# Nanobody variants against a DUF503 protein

The target was a DUF503-containing protein from Thermodesulfobacteriota.

Target sequence: MFVGVSQILMRLPENHSLKGKRRVIHQIVDRVKNRFNVSIAEVGAHDRWQTIQLGLCKVGLNENKVQAEINKVVDFINDMNLTEIIDAEIEIISFSTRTTVYEKLSPCL

Starting nanobody, numbered sequentially along the chain: QVQLVESGGGLVQAEGSLRLSCLVSGDTFSDLSAGWYRQAPGKQREFVARITSSGSIKYADSVRGRFTISKDNSKKTLYLQMGSLQPEDTAVYYCRLGWGSKYWGQGTQVTVSS

Predicted complex (target, then binder):
């Protein structure tokens, strides 16, 4: 089992209000949730008018497919042309089978 | 493991052309976006061009109309055709696979003389 986690850092250089920023975030989040089965939310830069930081995650069985799905979400956001994506950090976390909880807590046996 | 190898850099006269290639090893090339970045001495790395997995293309304003990005999924190769080169295009050029990839190529030097 794999969990992909991403933080997406974006600029909104023509924005001059927190209200305008929240409208753009709402458009992005709603369109992503309508197209993809992911969790997505604003996770930082709450007081910055021209910076958006989104977090998203995806669970799956295949590491490469989880990576590809997260990449497709970032591409989808880029293609909206609402923001300039500065970068997106992606981490894939592997989890052993459900019966290996103690092995996860003690990885060096 | 993903490996990226850039080639095609060199010394060229102003108004000249170069074609950069980035060979990618691994199974995920066609599923990921890919892009070119550059870094001039003493400057931060800057975006040049990107092609997404859906085929959408974006250029930095400084290169629009002069550079063309493309990819060949069967050869797992990303290309940057650079035309009308100017001295300010002098930099080390890097390829990157995906949006959050830690994997960069080694870089290829492009030097444009006046």
């Amino acid at each position: 089992m794999f969990v992909g986690v991403s933080q997406i850092l974006m600029r909104l250089p023509e924005n001059h209000s927190l209200k305008g920023k929240r409208r753009v975030i709402h458009q992005i989040v709603d369109r992503v949730k309508n197209r993809f089965n992911v969790s997505i939310a604003e996770v930082g830069a709450h007081d910055r008018w021209q910076t958006i930081q989104l977090g998203l995650c995806k669970v799956g069985l295949n590491e490469n497919k989880v990576q590809a799905e997260i990449n497709k979400v970032v591409d989808f956001i880029n293609d909206m042309n609402l923001t300039e994506i500065i970068d997106a950090e992606i981490e894939i976390i592997s989890f052993s089978t459900r019966t290996t909880v103690y092995e996860k807590l003690s990885p060096c046996l | 493991q993903v490996q990226l190898v850039e080639s095609g850099g060199g010394l060229v006269q102003a108004e000249g052309s170069l074609r950069l290639s980035c060979l990618v090893s691994g199974d995920t090339f066609s599923d990921l976006s890919a892009g070119w970045y550059r870094q001039a001495p003493g400057k931060q790395r800057e975006f040049v061009a990107r092609i997404t997995s859906s085929g959408s293309i974006k250029y930095a304003d400084s290169v629009r109309g002069r550079f063309t990005i493309s990819k060949d999924n069967s050869k797992k190769t990303l290309y940057l055709q650079m035309g009308s080169l100017q001295p300010e295009d002098t930099a080390v050029y890097y390829c990157r696979l995906g949006w959050g990839s830690k994997y960069w190529g080694q870089g290829t030097q492009v030097t444009v003389s006046s």

All structures and outcomes described here were computed, and no binding was measured.

## T28F, S53T and W99F

In the starting design, the first baseline, binder T28 rested on target N64 and binder S53 grazed target D75. W99, in CDR3, packed against target N71, V74, N78, I85 and A88 and hydrogen-bonded to D75.

The mutant was a loser for predicted binding and had no reliable placement on the target. Phenylalanine is smaller than tryptophan and lacks its ring NH, so W99F was a plausible cause, although the edits were not separated.

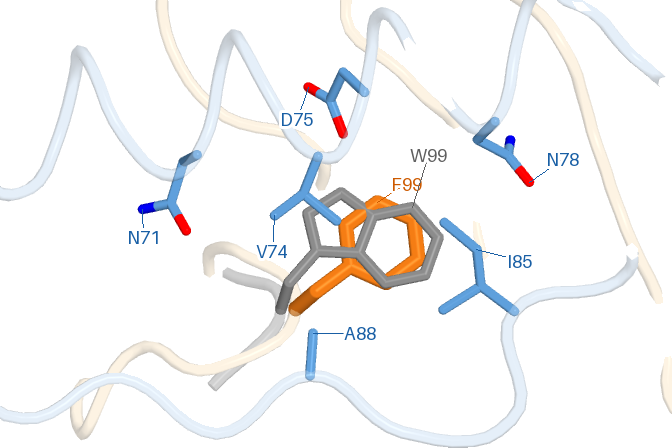
W99F with target N71, V74, D75 and I85, showing the old side chain in gray, the new one in orange and target residues in blue. In every panel, a dashed line is a polar contact in that particular model; some don't hold up in repeat predictions, and the text doesn't count them.

## S33K and S53N

Both binder serines lay at the edge of the target helix, S33 brushing N71 and D75, and S53 brushing D75.

Predicted binding was diminished by the pair, and the complex became uncertain. A lysine might have been expected to suit the nearby aspartate, but these slight contacts did not explain the loss.

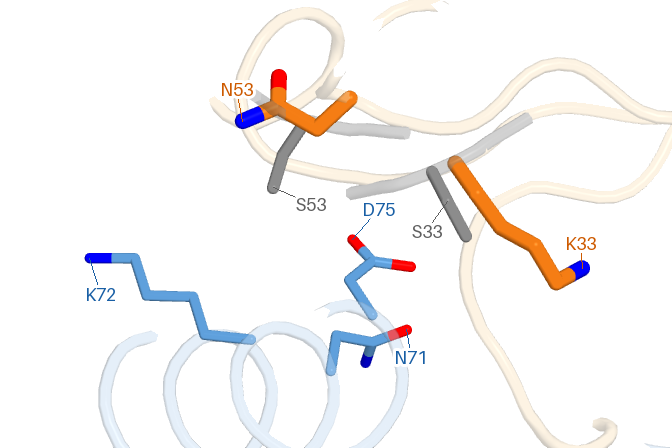
S33K and S53N with target N71, K72 and D75.

## T52Y, S53P and K102N

In CDR2, T52 packed against target D75 and S53 only skimmed it. K102, in CDR3, made no consistent contact.

The predicted change in binding was a large increase, and this mutant became the baseline. Y52 covered target D75 and N78 and hydrogen-bonded to N78, while P53 and N102 added no contacts. Binder R96 gained a hydrogen bond to the target A88 backbone, and W99 exchanged packing on target N78 for D87 and I90. Binder S56 lost its bond to target D79. Tyrosine, with a broad ring and a polar tip, probably suited this polar helix face, though its contribution was not isolated.

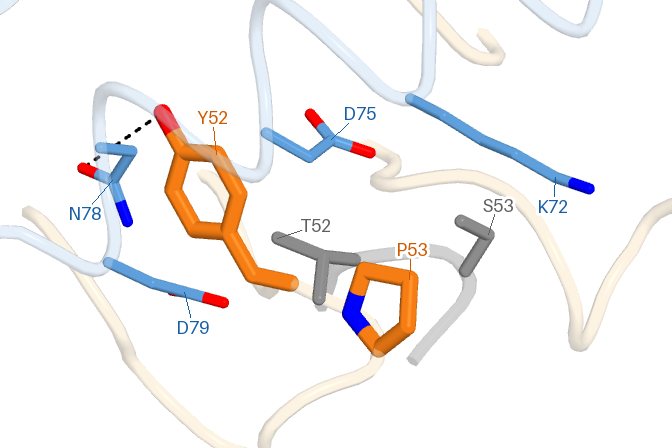
T52Y and S53P with target D75, N78 and D79.

## W99I, G100L and S101H

Binder W99 bridged the target helix and strand, hydrogen-bonding to N71 and D75 and packing on V74, I85, D87, A88 and I90. Binder G100 lightly touched target Q67, N71 and I90, and S101 grazed I90.

Together these edits greatly worsened predicted binding, leaving no dependable model of the complex. Isoleucine could supply neither the indole's broad surface nor its hydrogen bond, and leucine may have crowded the space left by glycine.

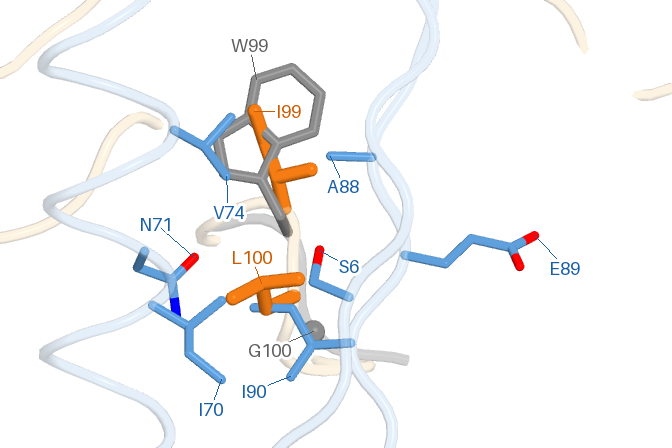
W99I and G100L laid onto the baseline pose, with target N71, V74, A88 and I90.

## T28V, L32Y and Y52T

In CDR1, T28 had no lasting contact and L32 lay against target N71. Binder Y52 covered target D75 and N78 and hydrogen-bonded to N78.

The combination was a large loss for predicted binding. V28 stayed clear and Y32 reached target A68 as well as N71, but T52 held only D75. Binder S56 regained its bond to target D79, while R96 lost the target A88 backbone and W99 lost target I90. Much of the earlier rearrangement was thus reversed, pointing to removal of Y52 as the likely cause.

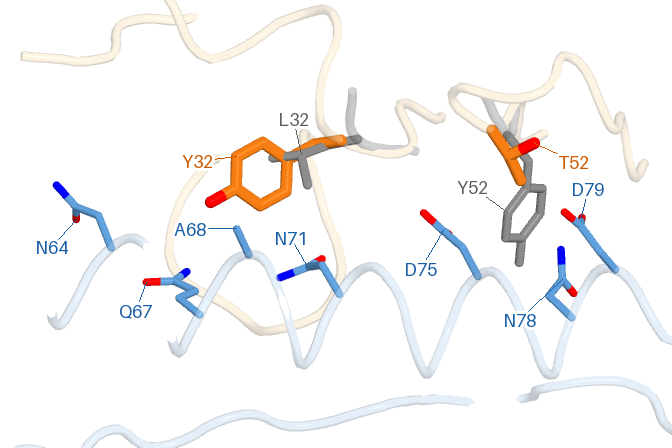
Y52T and L32Y with target A68, N71, D75 and N78.

## R96K and G98F

Binder R96 formed a salt bridge with target D87 and a hydrogen bond to the A88 backbone. Binder G98 made only glancing contact with target N71.

Predicted affinity went sharply down, and no convincing pose emerged. Lysine preserved the charge, so a likelier problem was the bulky ring replacing a flexible glycine next to W99. Neither edit was tested alone.

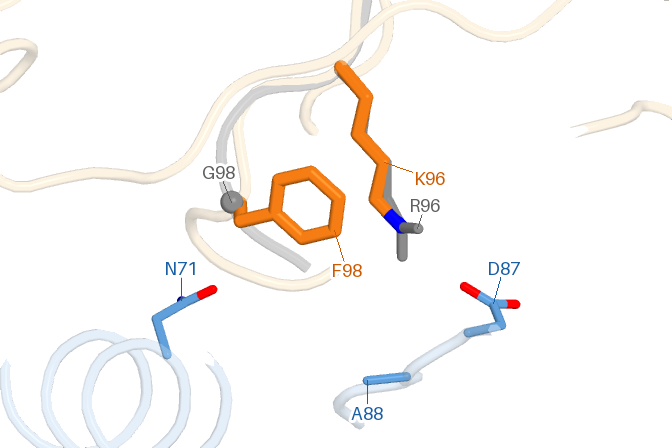
G98F and R96K laid onto the baseline pose, with target N71, D87 and A88.

## S56N and W99Y

Binder S56 skimmed target N78 and D79, while W99 spanned the helix and strand and hydrogen-bonded to target N71 and D75.

This mutant was a heavy loser for predicted binding, with no settled position on the target. Tyrosine is aromatic and can donate a hydrogen bond, but its different shape may have prevented it from both filling the site and reaching target D75.

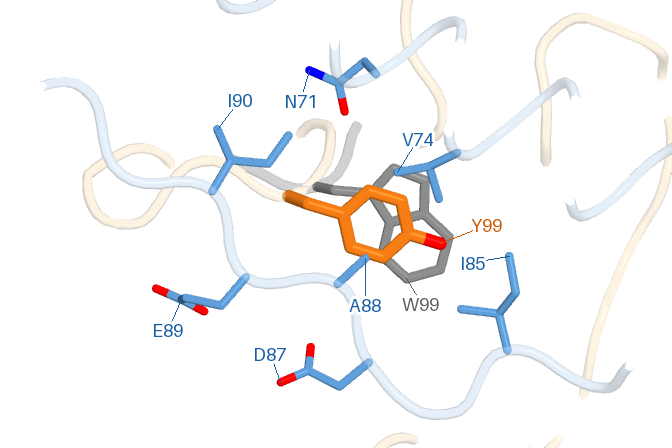
W99Y with target N71, V74, I85 and A88.

## L32F, S56I and Y103L

Binder L32 packed on target N71. Binder S56 was in marginal contact with target N78 and D79, as was Y103 with target Q67.

Binding was predicted to be diminished. F32 extended to target A68 while keeping N71, I56 packed on target D79, and L103 still only brushed target Q67. A hydrophobic side chain against a carboxylate may have been costly, but the contacts gave no clear explanation.

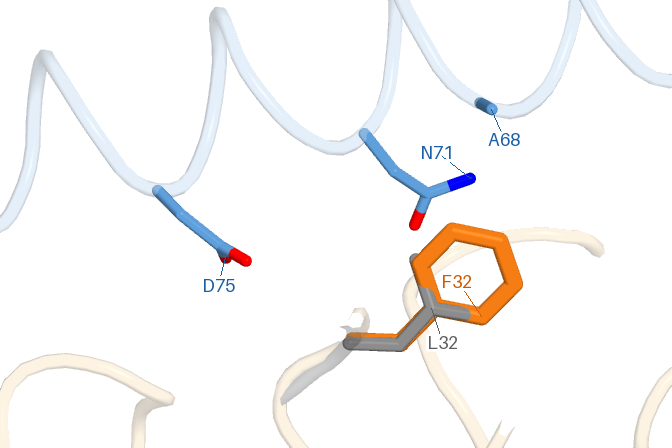
L32F with target A68, N71 and D75.

## L32Y and R96N

Binder L32 rested on target N71, and R96 held target D87 by a salt bridge and the A88 backbone by a hydrogen bond.

The computed change in binding was an increase, and both edits entered the baseline. Y32 packed on target A68 and N71, whereas N96 made no stable contact. The W99 backbone gained a hydrogen bond to target Q67, although W99 left target I90 and binder S33 lost a bond to target D75. The salt bridge was evidently dispensable here. Y32 may have helped by covering more helix, but it had also appeared in a poorer mutant that lacked Y52.

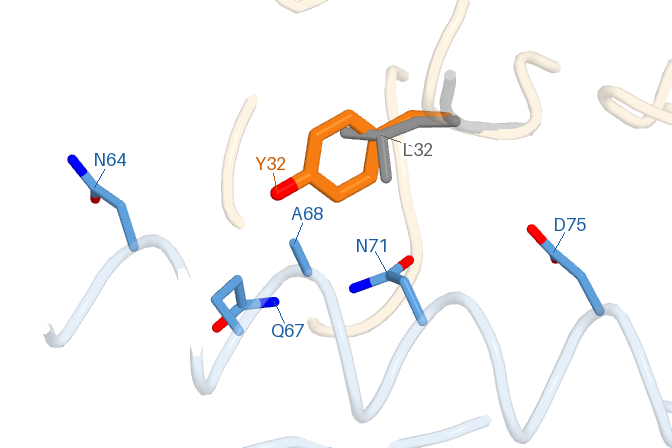
L32Y with target Q67, A68 and N71.

## W99S and G100R

Binder W99 hydrogen-bonded to target Q67, N71 and D75 and packed between helix and strand. G100 made a backbone-to-backbone hydrogen bond with target A88.

The pair severely worsened predicted binding, and the nanobody could not be placed reliably. Serine presumably left the tryptophan site empty, while arginine added bulk where the backbones had met.

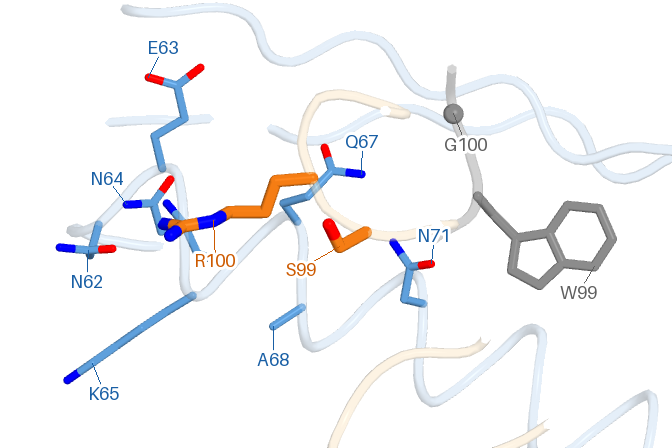
W99S and G100R laid onto the baseline pose, with target N64, Q67, A68 and N71.

## Y52L and K58R

Binder Y52 packed on target D75 and N78 and hydrogen-bonded to N78. K58, also in CDR2, hydrogen-bonded to target N81 in a loop.

These edits were a loss for predicted binding. L52 kept the packing without the hydrogen bond. R58 left target N81, bonding to N78 and the T83 backbone and packing on E84. Binder S56 bonded to target D79, and W99 lost target D87. The new polar contacts apparently did not compensate for those given up.

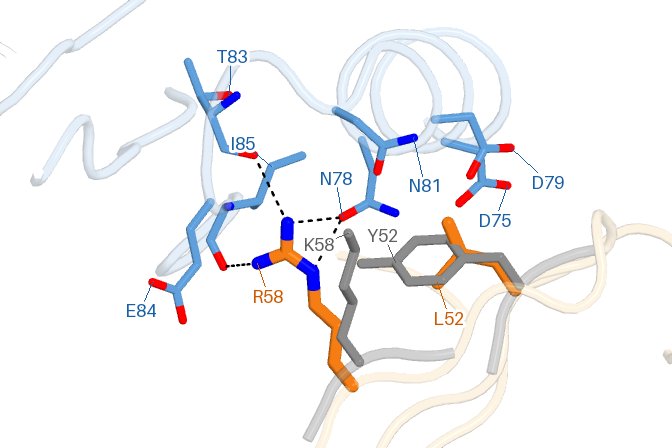
Y52L and K58R with target D75, N78, N81, T83 and E84.

## Y32D, Y52R and K58R

Binder Y32 covered target A68 and N71, Y52 covered target D75 and N78, and K58 bonded to target N81.

Modelled affinity fell steeply, and the pose was unresolved. Both rings on the helix had been replaced with charged groups. Any attraction between arginine and the target's acidic residues seemingly could not replace that packing.

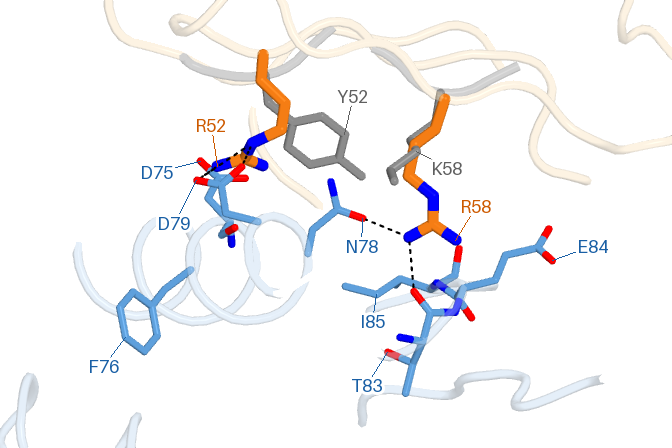
Y52R and K58R with target D75, N78, D79 and E84.

## Y32F and P53Y

Binder Y32 lay on target A68 and N71, and P53 just reached target D75.

The mutant was a major loser in the predictions and yielded no trustworthy complex. Phenylalanine at binder position 32 had previously packed on the same residues as tyrosine. That cast more suspicion on P53Y, which added bulk and freed the backbone beside Y52, although the missing hydroxyl could also have mattered.

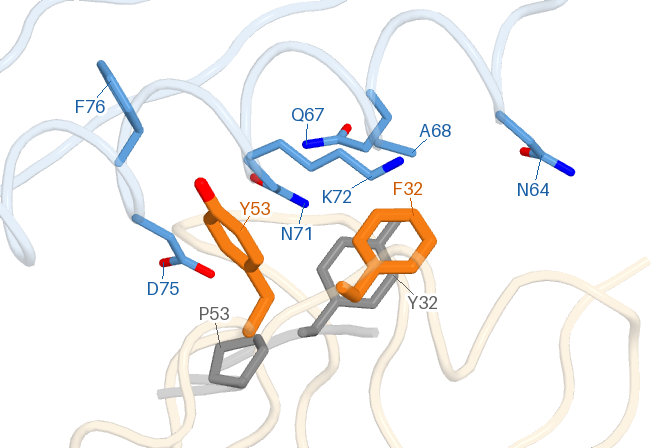
Y32F and P53Y with target A68, N71, K72 and D75.

## T28V, Y52T and P53L

Binder T28 had no regular target partner, Y52 held target D75 and N78, and P53 grazed D75.

Predicted binding was greatly diminished. V28 remained out of contact, T52 packed on target D75 and bonded to D79, and the L53 backbone bonded to D75. Binder Y32, S33 and K58 gained contacts with target Q67, D75 and N78, respectively, but W99 lost target Q67 and D87. Extra hydrogen bonds apparently did not offset the missing ring and the looser seating of W99.

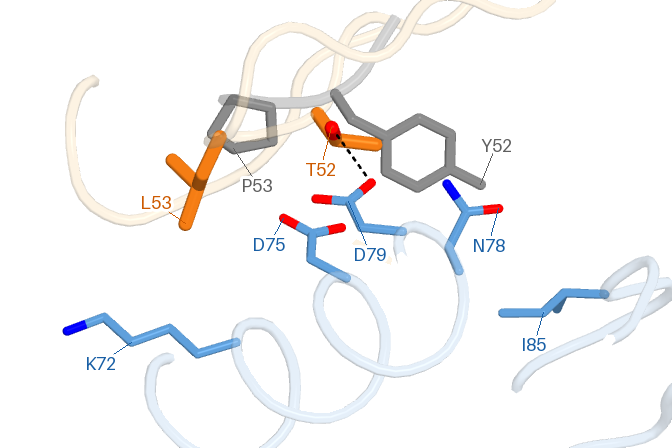
Y52T and P53L with target D75, N78 and D79.

## S33V and G100T

Binder S33 lightly touched target D75, and G100 paired its backbone with that of target A88.

The predicted change was a large decrease in binding, with no credible pose. Both replacements branch close to the backbone. Threonine may have obstructed the approach to the target strand, although S33V could have contributed.

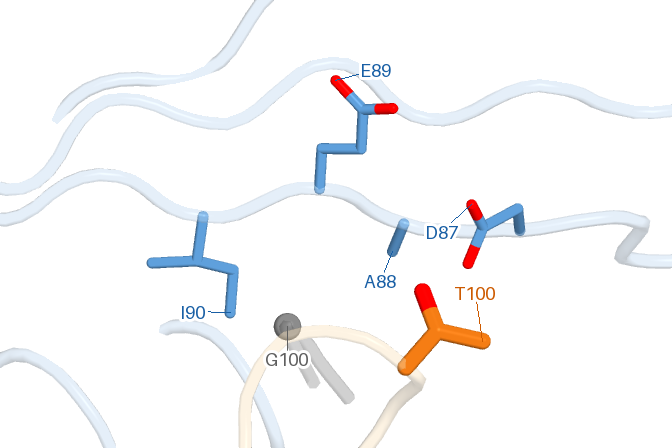
G100T laid onto the baseline pose, with target D87, A88, E89 and I90.

## K58N and G98S

Binder K58 hydrogen-bonded to target N81, and G98 brushed target N71.

These edits markedly worsened expected binding and left the binding mode uncertain. Asparagine may have been too short to reach target N81. Alternatively, the CDR3 loop may have needed a backbone conformation that favors glycine, which would also fit the earlier G98F mutant.

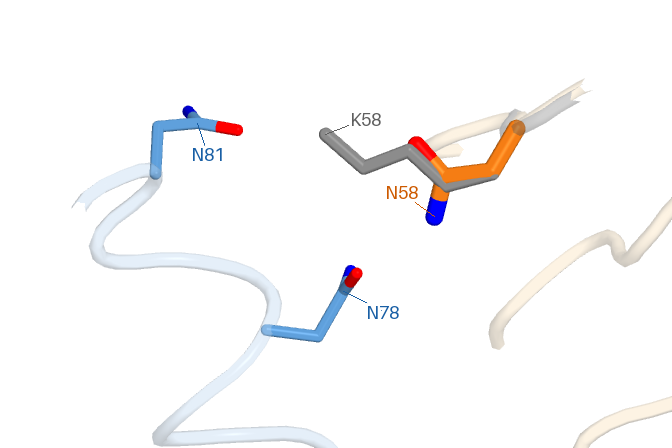
K58N laid onto the baseline pose, with target N78 and N81.

## A34M and S101M

Neither A34 in CDR1 nor S101 in CDR3 made persistent contact with the target.

The pair was a gain for predicted binding and became the baseline. M101 packed on target Q67, while the W99 backbone lost its hydrogen bond to that residue. The long, flexible methionine probably extended the interface along the helix. M34 made no stable target contact, but an indirect effect could not be excluded.

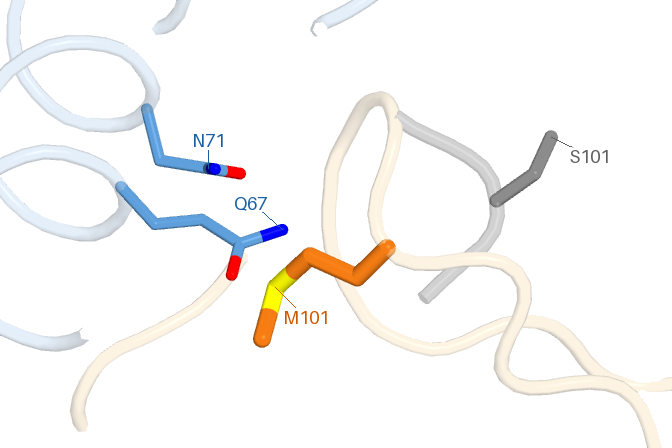
S101M with target Q67 and N71.

## Y52T and M101S

Binder Y52 packed on target D75 and N78 and bonded to N78, and M101 rested on target Q67.

Predicted affinity dropped substantially. T52 retained only target D75, and S101 made no lasting contact. Binder Y32 picked up target Q67 and K58 bonded to target N78, but W99 lost its packing on target D87 and A88. As in the other Y52T mutants, W99 gave up strand contacts, suggesting that Y52 helped to position it.

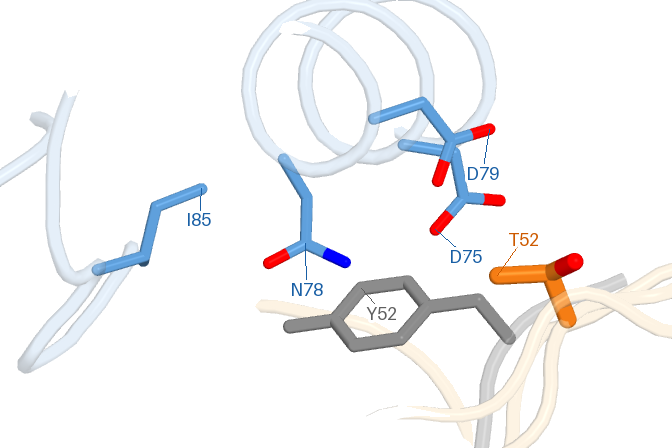
Y52T with target D75, N78 and D79.

## Y32K and Y52F

Binder Y32 packed against target A68 and N71, while Y52 packed against target D75 and N78 and bonded to N78.

This mutant lost heavily in predicted binding and had no well-defined pose. Lysine replaced a flat packing surface with a flexible, charged chain, and phenylalanine removed the tyrosine hydroxyl. Either change could have been responsible.

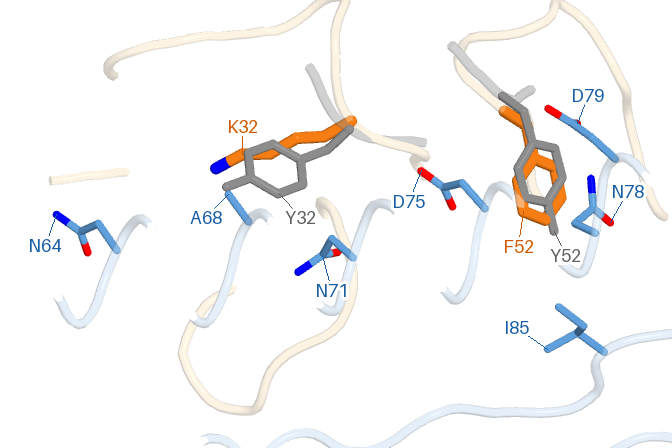
Y52F and Y32K with target A68, N71, D75 and N78.

## What the predictions favored

The best design carried L32Y, A34M, T52Y, S53P, R96N, S101M and K102N. It was predicted to bind far better than the starting nanobody, and its interface was modelled with confidence.

Final sequence: QVQLVESGGGLVQAEGSLRLSCLVSGDTFSDYSMGWYRQAPGKQREFVARIYPSGSIKYADSVRGRFTISKDNSKKTLYLQMGSLQPEDTAVYYCNLGWGMNYWGQGTQVTVSS

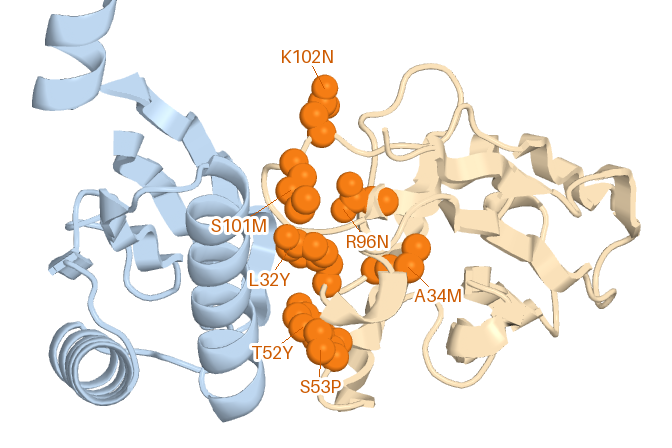
The final complex, with the target in pale blue, the binder in pale orange and side chains that differ from the start as orange spheres.

The predictions favored a tryptophan at binder position 99, packed between the target helix (N71, V74) and strand (I85, D87, A88) and hydrogen-bonded to N71 and D75. They also favored glycines on either side, with G100 pairing its backbone with target A88. Every mutant that altered binder positions 98 to 100 lacked a reliable pose, though each carried more than one edit.

Along the helix, the preferred binder residues were tyrosine at 52 against target D75 and N78, tyrosine at 32 against target A68 and N71, and methionine at 101 against target Q67. Polar CDR2 side chains completed the interface, with S54, S56 and K58 bonding to target D79, N78 and N81, respectively. A salt bridge to target D87 was not required.

The changes to avoid, according to these predictions, were replacing W99, adding side chains to its flanking glycines, putting charges in place of the tyrosines, and trading Y52 for a smaller residue, even when new hydrogen bonds formed elsewhere.